# Designing a nanobody against a bacterial BFN domain-containing protein

Target, the BFN domain-containing protein: MVLVELSKIIIDEKRQDQIIVLKEKNGDRQFPIIIGFLEASSIKMKLSGIEVPRPMTHDLLIAVIEGLGAKIDKLIIDKLVDNTFHAKLELALENGNVRRIDCRPSDGVAMVVRSKAEIYVEEEVLKKTAFLKQ

Starting nanobody, numbered sequentially: QWQLVESGGGLVQAGGSLRLSCTASGFRVSRNISGWYRQTAGNEREWVAFIYFNGDTDYADSVKGRFTISRDNAKNTVYLQMNSLKPEDTAVYYCATLRLPPRPNGAPPEYWGQGTPVTVSS

Predicted structure:
């Protein structure tokens, strides 16, 4: 697994399709993921420090996870299938066990920016999609 | 069919400038991610610069401050202005476009031009 970070979020309010760019933290490889406007807006609002008067969907998901005694350990972008990225949200349970929950990368990143968990990408995925190759 | 046609390559002395052009047909550059890669003999293609649909730009560290990517939406054309050229900038320059389908959580399909050679002499 390769540690990556959110490098850029590209939003155009006139479009349904938005972009996030993930970049290798200790390297030069980066790749884009197409995401929906609602997920992009959710990520952008959190990163911009905008306070909302009521919890939005991703805020509620964090509260549910924490209310059940679990923590978000990491997001893993683990597959590219039919040109679609798959991810797992890895949770640490209160008993010390680990659970991996299938999710879209768009939702996973929205959760991670709220919980400050790390993002990982499987090497095979990064090799298929990276802009830069070393 | 979708095509990208590069032009503007050639021979230039170190310290000089060159502007590359990439004209698209079959799709709009303003609705996609467009950019440039380059390749030297015996090496893999190296990313140089992108321009995103919202006008944001991104550059490889090796060219920051010297190269500027831009576009003209009316001409459906992307430009790479290369200033303060060095012999190590010698390469074949390829235009690329990452097409943005309305498909969440996908990787954009890539389209490539044929390449335009740039030689920077000392």
């Amino acid at each position: 697994m390769v540690l990556v970070e959110l490098s850029k979020i590209i939003i155009d309010e006139k479009r349904q399709d938005q972009i996030i760019v993930l970049k290798e933290k200790n390297g030069d490889r980066q790749f884009p993921i197409i995401i929906g406007f609602l997920e992009a807006s959710s990520i952008k609002m959190k990163l911009s420090g905008i306070e909302v008067p009521r919890p939005m969907t991703h805020d509620l998901l964090i509260a549910v996870i924490e209310g059940l005694g679990a923590k978000i350990d990491k997001l893993i972008i683990d597959k590219l299938v039919d040109n679609t990225f798959h991810a797992k949200l890895e949770l640490a349970l209160e008993n010390g066990n680990v659970r991996r929950i299938d999710c879209r990368p768009s939702d996973g990143v929205a959760m991670v920016v709220r919980s400050k968990a790390e993002i990982y990408v499987e090497e095979e995925v990064l090799k298929k999609t990276a802009f830069l190759k070393q | 069919q979708w095509q990208l046609v590069e032009s503007g390559g050639g021979l230039v002395q170190a310290g000089g400038s060159l502007r590359l052009s990439c004209t698209a047909s079959g799709f709009r550059v303003s609705r996609n991610i467009s950019g440039w890669y380059r390749q030297t003999a015996g090496n893999e293609r190296e990313w140089v610069a992108f321009i995103y649909f919202n006008g944001d730009t991104d550059y490889a560290d090796s060219v920051k401050g010297r190269f500027t990517i831009s576009r003209d939406n009316a001409k459906n054309t992307v430009y790479l202005q290369m200033n303060s050229l060095k012999p190590e900038d010698t390469a074949v320059y390829y235009c690329a476009t990452l097409r943005l389908p309305p498909r969440p959580n996908g990787a954009p399909p890539e389209y490539w031009g044929q390449g335009t050679p740039v030689t920077v002499s000392s």

All structures and binding effects here are computed estimates that await experimental confirmation.

## CDR1

Problem: Is the nanobody mutant with arginine 31 changed to aspartate predicted to bind worse than the starting design?

Solution: No, better. Both residues hydrogen-bond to target Arg15 through their backbone, but aspartate turns a close pairing of positive charges into a salt bridge, which probably explains the gain. This mutant becomes the parent, the best design so far.

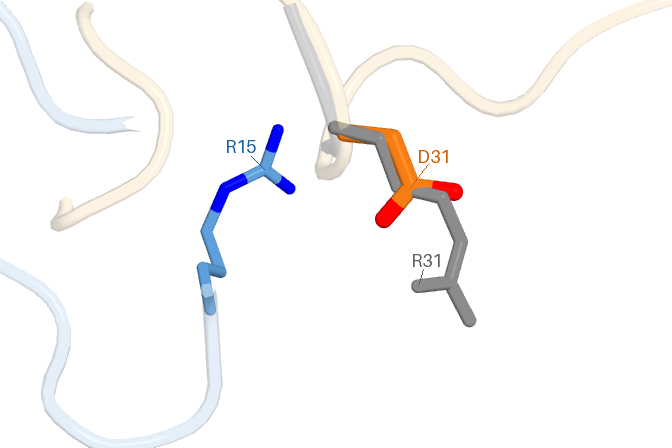
Arginine 31 to aspartate beside target Arg15, with the old side chain gray, the new one orange and the target blue. In every panel, a dashed line is a polar contact in that particular model; the text goes by what most predictions agree on, which may be fewer bonds.

## The three CDR loops

Problem: How does changing aspartate 56 to glutamate and glycine 106 to alanine affect binding?

Solution: Predicted binding tightens, and both replacements carry forward. Glu56 still rests against target Ile10, and Ala106 keeps the backbone hydrogen bond with target Ile34. The contacts do not explain the gain. Alanine may stiffen the loop, but neither replacement is tested alone.

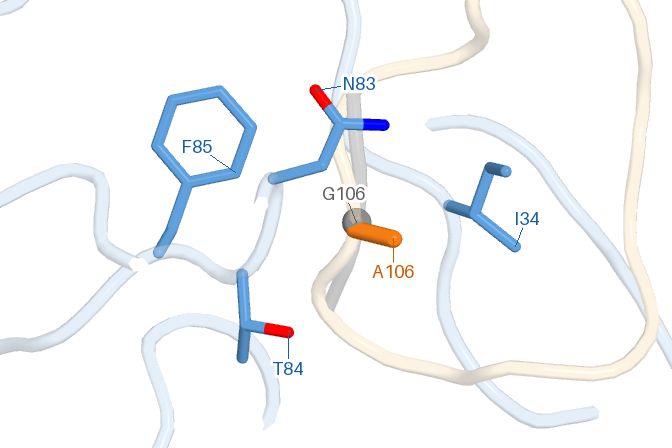
Glycine 106 to alanine, with target Ile34, Asn83, Thr84 and Phe85.

Problem: Suppose we change arginine 103 to glycine. Is that an upgrade?

Solution: No, a large predicted downgrade. Arginine hydrogen-bonds to the backbone of target Asp82, whereas glycine only grazes target Ile34. Losing that anchor and loosening the loop probably outweigh the packing gained elsewhere.

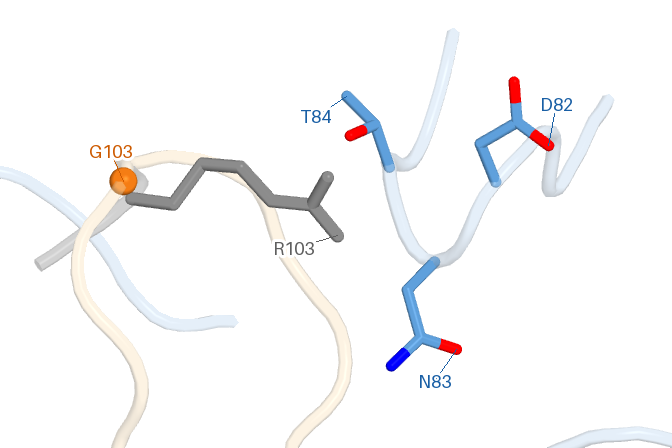
Arginine 103 to glycine, with target Asp82, Asn83 and Thr84.

Problem: Is a mutant combining glutamate 56 to methionine, arginine 99 to leucine and arginine 103 to threonine worse than the parent?

Solution: Yes, its modelled binding is worse. Met56 keeps the contact with target Ile10, and Leu99 gives up only a faint one with target Ile34. Thr103, like glycine, loses the bond to target Asp82, making it a plausible but unproven cause.

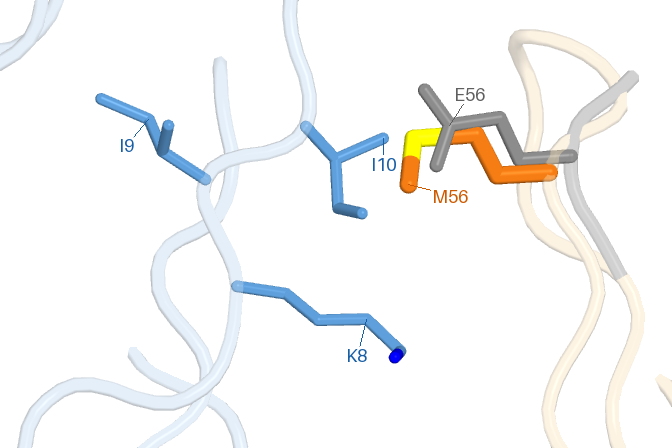
Glutamate 56 to methionine, with target Lys8, Ile9 and Ile10.

Problem: How does a mutant with serine 34 changed to threonine and alanine 106 to glycine compare with the parent?

Solution: It is expected to bind more weakly. Nanobody position 34 has no lasting target contact either way, and Gly106 keeps the backbone bond with target Ile34. The result fits the idea that alanine steadies the loop, though threonine could also be responsible.

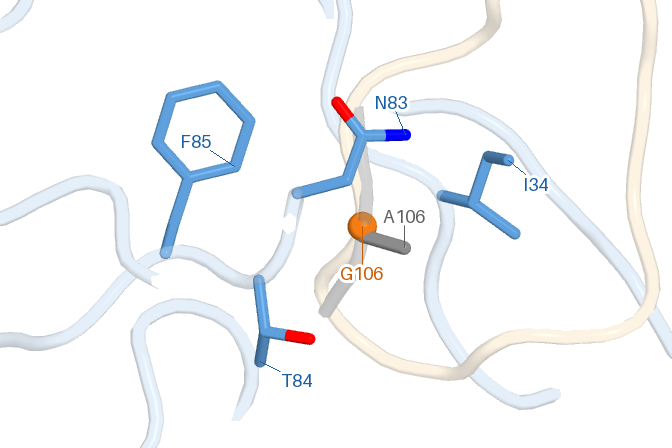
Alanine 106 to glycine, with target Ile34, Asn83, Thr84 and Phe85.

Problem: Would changing leucine 100 to tryptophan and proline 108 to tryptophan be an upgrade?

Solution: No, predicted binding is far weaker. Leu100 nestles against target Ile19 and Ile34, while Trp100 merely brushes target Arg15 and Asp17. Trp108 retains proline's contact with target Pro32 but loses target Ile34. One or both large rings may fit this hydrophobic patch poorly.

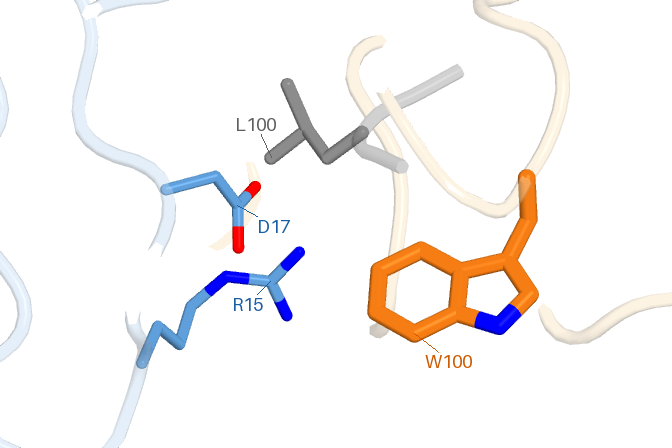
Leucine 100 to tryptophan near target Arg15 and Asp17, with the old binder laid onto the new pose.

Problem: Does binding suffer on changing arginine 103 to lysine, asparagine 105 to aspartate and proline 109 to glutamate?

Solution: No, it is predicted to improve, and this mutant becomes the parent. Lys103 keeps the bond to the backbone of target Asp82, adding a salt bridge to that residue and a hydrogen bond to target Thr84. Asp105 preserves asparagine's contacts and adds a salt bridge to target Arg104. Glu109, like proline, only skims target Asn83. Better charge pairing may help, but no single replacement can take the credit.

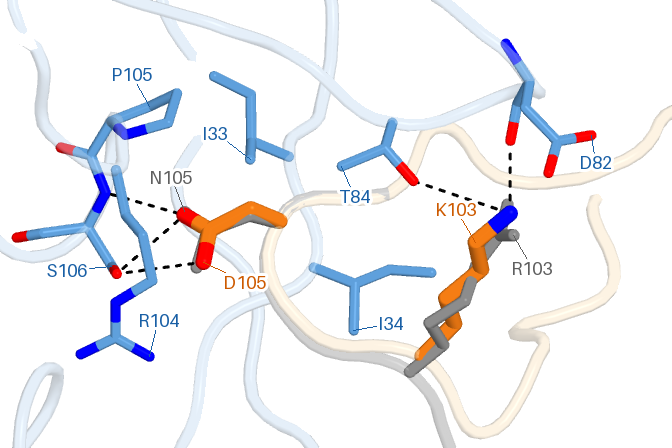
Asparagine 105 to aspartate and arginine 103 to lysine, with target residues including Asp82, Thr84, Arg104 and Ser106.

Problem: How does binding respond to changing phenylalanine 53 to methionine and aspartate 105 to phenylalanine?

Solution: It is computed to weaken. Phe53 spans target Ile10, Asp12, Arg15, Gln18 and Ile19, of which methionine reaches only Ile19. Phe105 keeps the backbone bonds with target Ile34 and Phe85, but loses the salt bridge to target Arg104 and the hydrogen bonds to target Ser106. Either replacement could account for the decline.

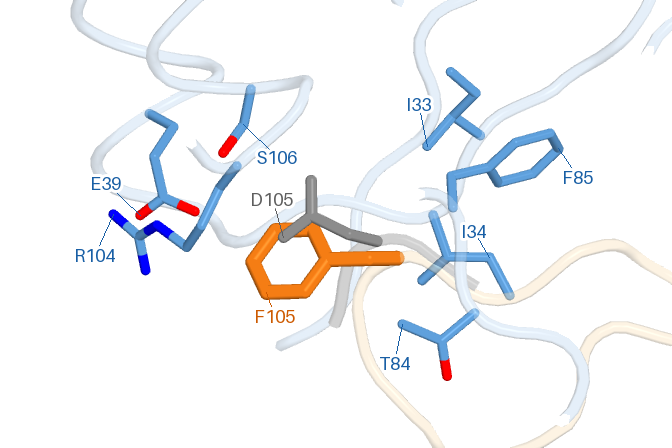
Aspartate 105 to phenylalanine, with target residues including Ile34, Phe85, Arg104 and Ser106.

## The C-terminal side of CDR3

Problem: Suppose we change glutamate 110 to proline. Is that an upgrade?

Solution: Yes, a predicted upgrade, and it carries forward. Glutamate lies against target Ala130, whereas proline has no persistent target contact. Elsewhere, nanobody Lys103 settles against target Asn83. The contacts offer little explanation, though proline may restrain the loop in a useful shape.

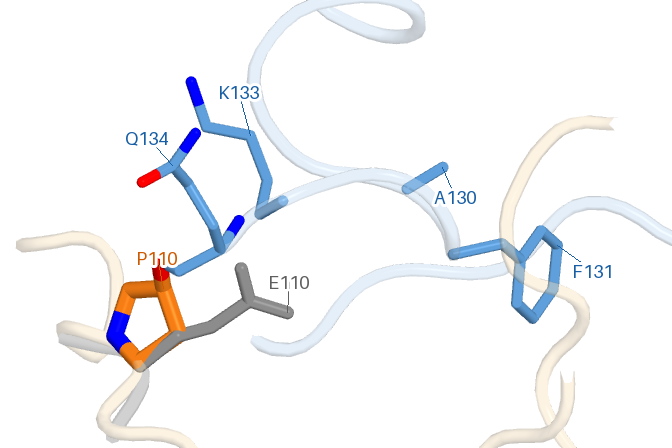
Glutamate 110 to proline, with target Ala130, Phe131, Lys133 and Gln134.

Problem: Is the proline 108 to tyrosine mutant a worse binder than the parent?

Solution: Yes, it is predicted to be worse. Tyrosine keeps the contact with target Pro32 and reaches target Thr129, hydrogen-bonding to its backbone. Like tryptophan, however, it loses target Ile34. Proline's compact fit or rigidity seems worth more than the added bond.

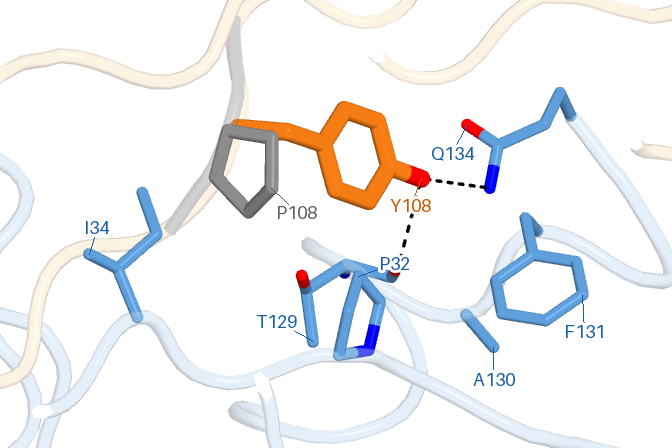
Proline 108 to tyrosine, with target residues including Pro32, Ile34 and Thr129.

## CDR2 and CDR1

Problem: How does the threonine 57 to leucine mutant compare with the parent?

Solution: Modelled binding is about the same, so the parent stays. Threonine hardly reaches target Lys8 and leucine makes no stable contact, so there is apparently little to lose.

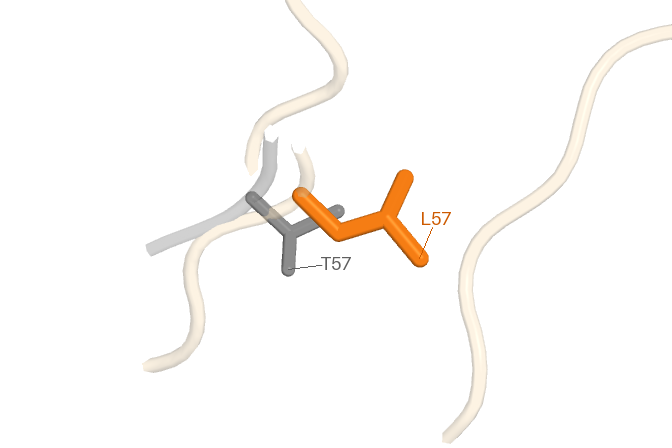
Threonine 57 to leucine, with no target residue close enough to draw.

Problem: Would changing serine 34 to asparagine be an upgrade?

Solution: No, the prediction is more of a wash, and serine stays. Neither side chain engages the target consistently, which probably explains the indifference.

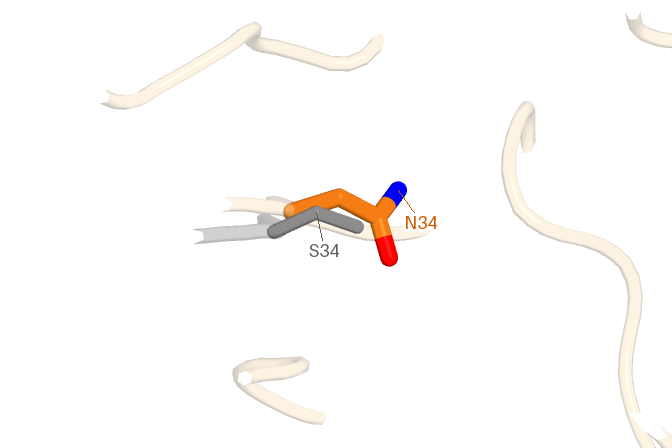
Serine 34 to asparagine, with no target residue within drawing range.

## CDR3 and CDR1

Problem: Is the aspartate 105 to glutamine mutant worse at binding than the parent?

Solution: No, they are predicted to be comparable, and aspartate stays. Glutamine loses the salt bridge to target Arg104 but keeps the packing, the backbone bonds and the hydrogen bonds to target Ser106. The charge therefore looks dispensable, although a salt bridge gained between nanobody Lys103 and target Asp82 may compensate.

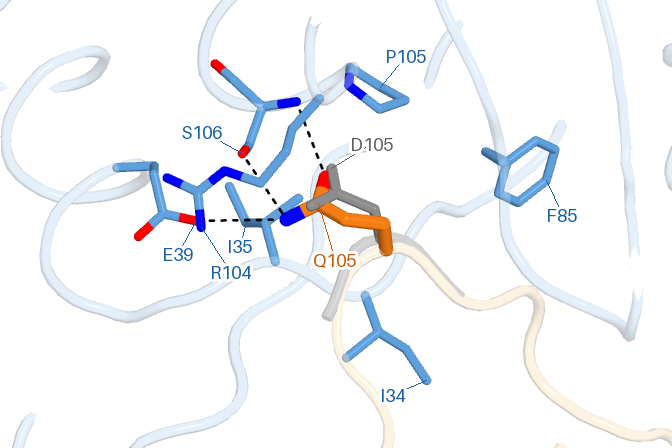
Aspartate 105 to glutamine, with target residues including Arg104, Pro105 and Ser106.

Problem: How does changing proline 101 to valine affect binding?

Solution: Expected binding is much like the parent's, and proline is retained. Its packing against target Ile34 gives way to glancing contacts with target Ile34 and Asn83, suggesting that this packing contributes little.

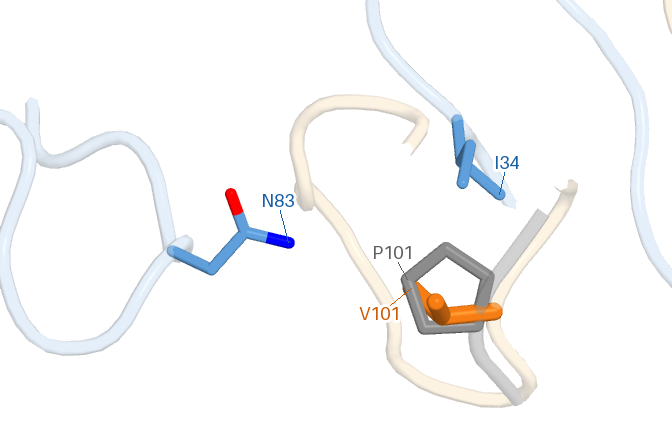
Proline 101 to valine, with target Ile34 and Asn83.

Problem: Suppose we change aspartate 31 to serine and proline 110 to aspartate. Is that an upgrade?

Solution: No, a predicted downgrade. Ser31 keeps its backbone bond to target Arg15 but loses the salt bridge. Asp110 gains a hydrogen bond to target Gln134 but lacks proline's rigidity. Each replacement removes a residue that helped on its own, so both may contribute.

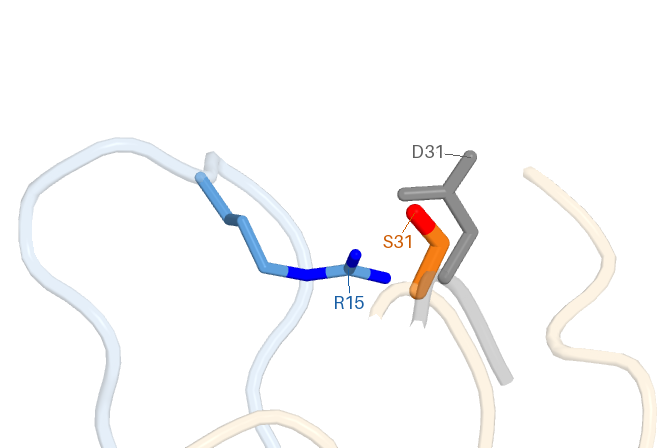
Aspartate 31 to serine, with target Arg15.

## The whole interface

The best design, predicted to bind far better than the start, carries the replacements Asp31, Glu56, Lys103, Asp105, Ala106, Glu109 and Pro110.

Its sequence: QWQLVESGGGLVQAGGSLRLSCTASGFRVSDNISGWYRQTAGNEREWVAFIYFNGETDYADSVKGRFTISRDNAKNTVYLQMNSLKPEDTAVYYCATLRLPPKPDAAPEPYWGQGTPVTVSS

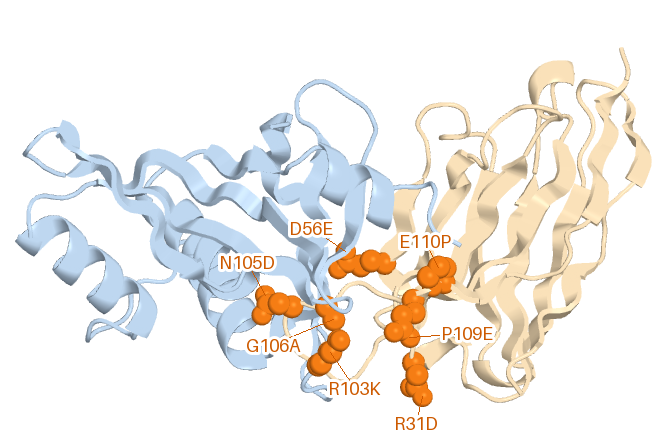
The final complex, with the target pale blue, the binder pale orange and side chains that differ from the start as orange spheres.

The predictions favor a CDR3 whose residues 105 to 107 pair backbone to backbone with target Ile34, Asn83 and Phe85. Around that core, they favor a long basic side chain at 103 to reach target Asp82, a polar one at 105 to bond with target Ser106, proline at 108 and 110, and possibly alanine at 106. In CDR1, they favor an acidic residue at 31, facing target Arg15. Nanobody Phe53 and Leu100 cover the target's isoleucines and look worth keeping, though neither is tested alone.

The computed results argue against a positive charge at 31, short side chains at 103 and large aromatic rings at 108. Less certainly, they also argue against such rings at 100 and 105.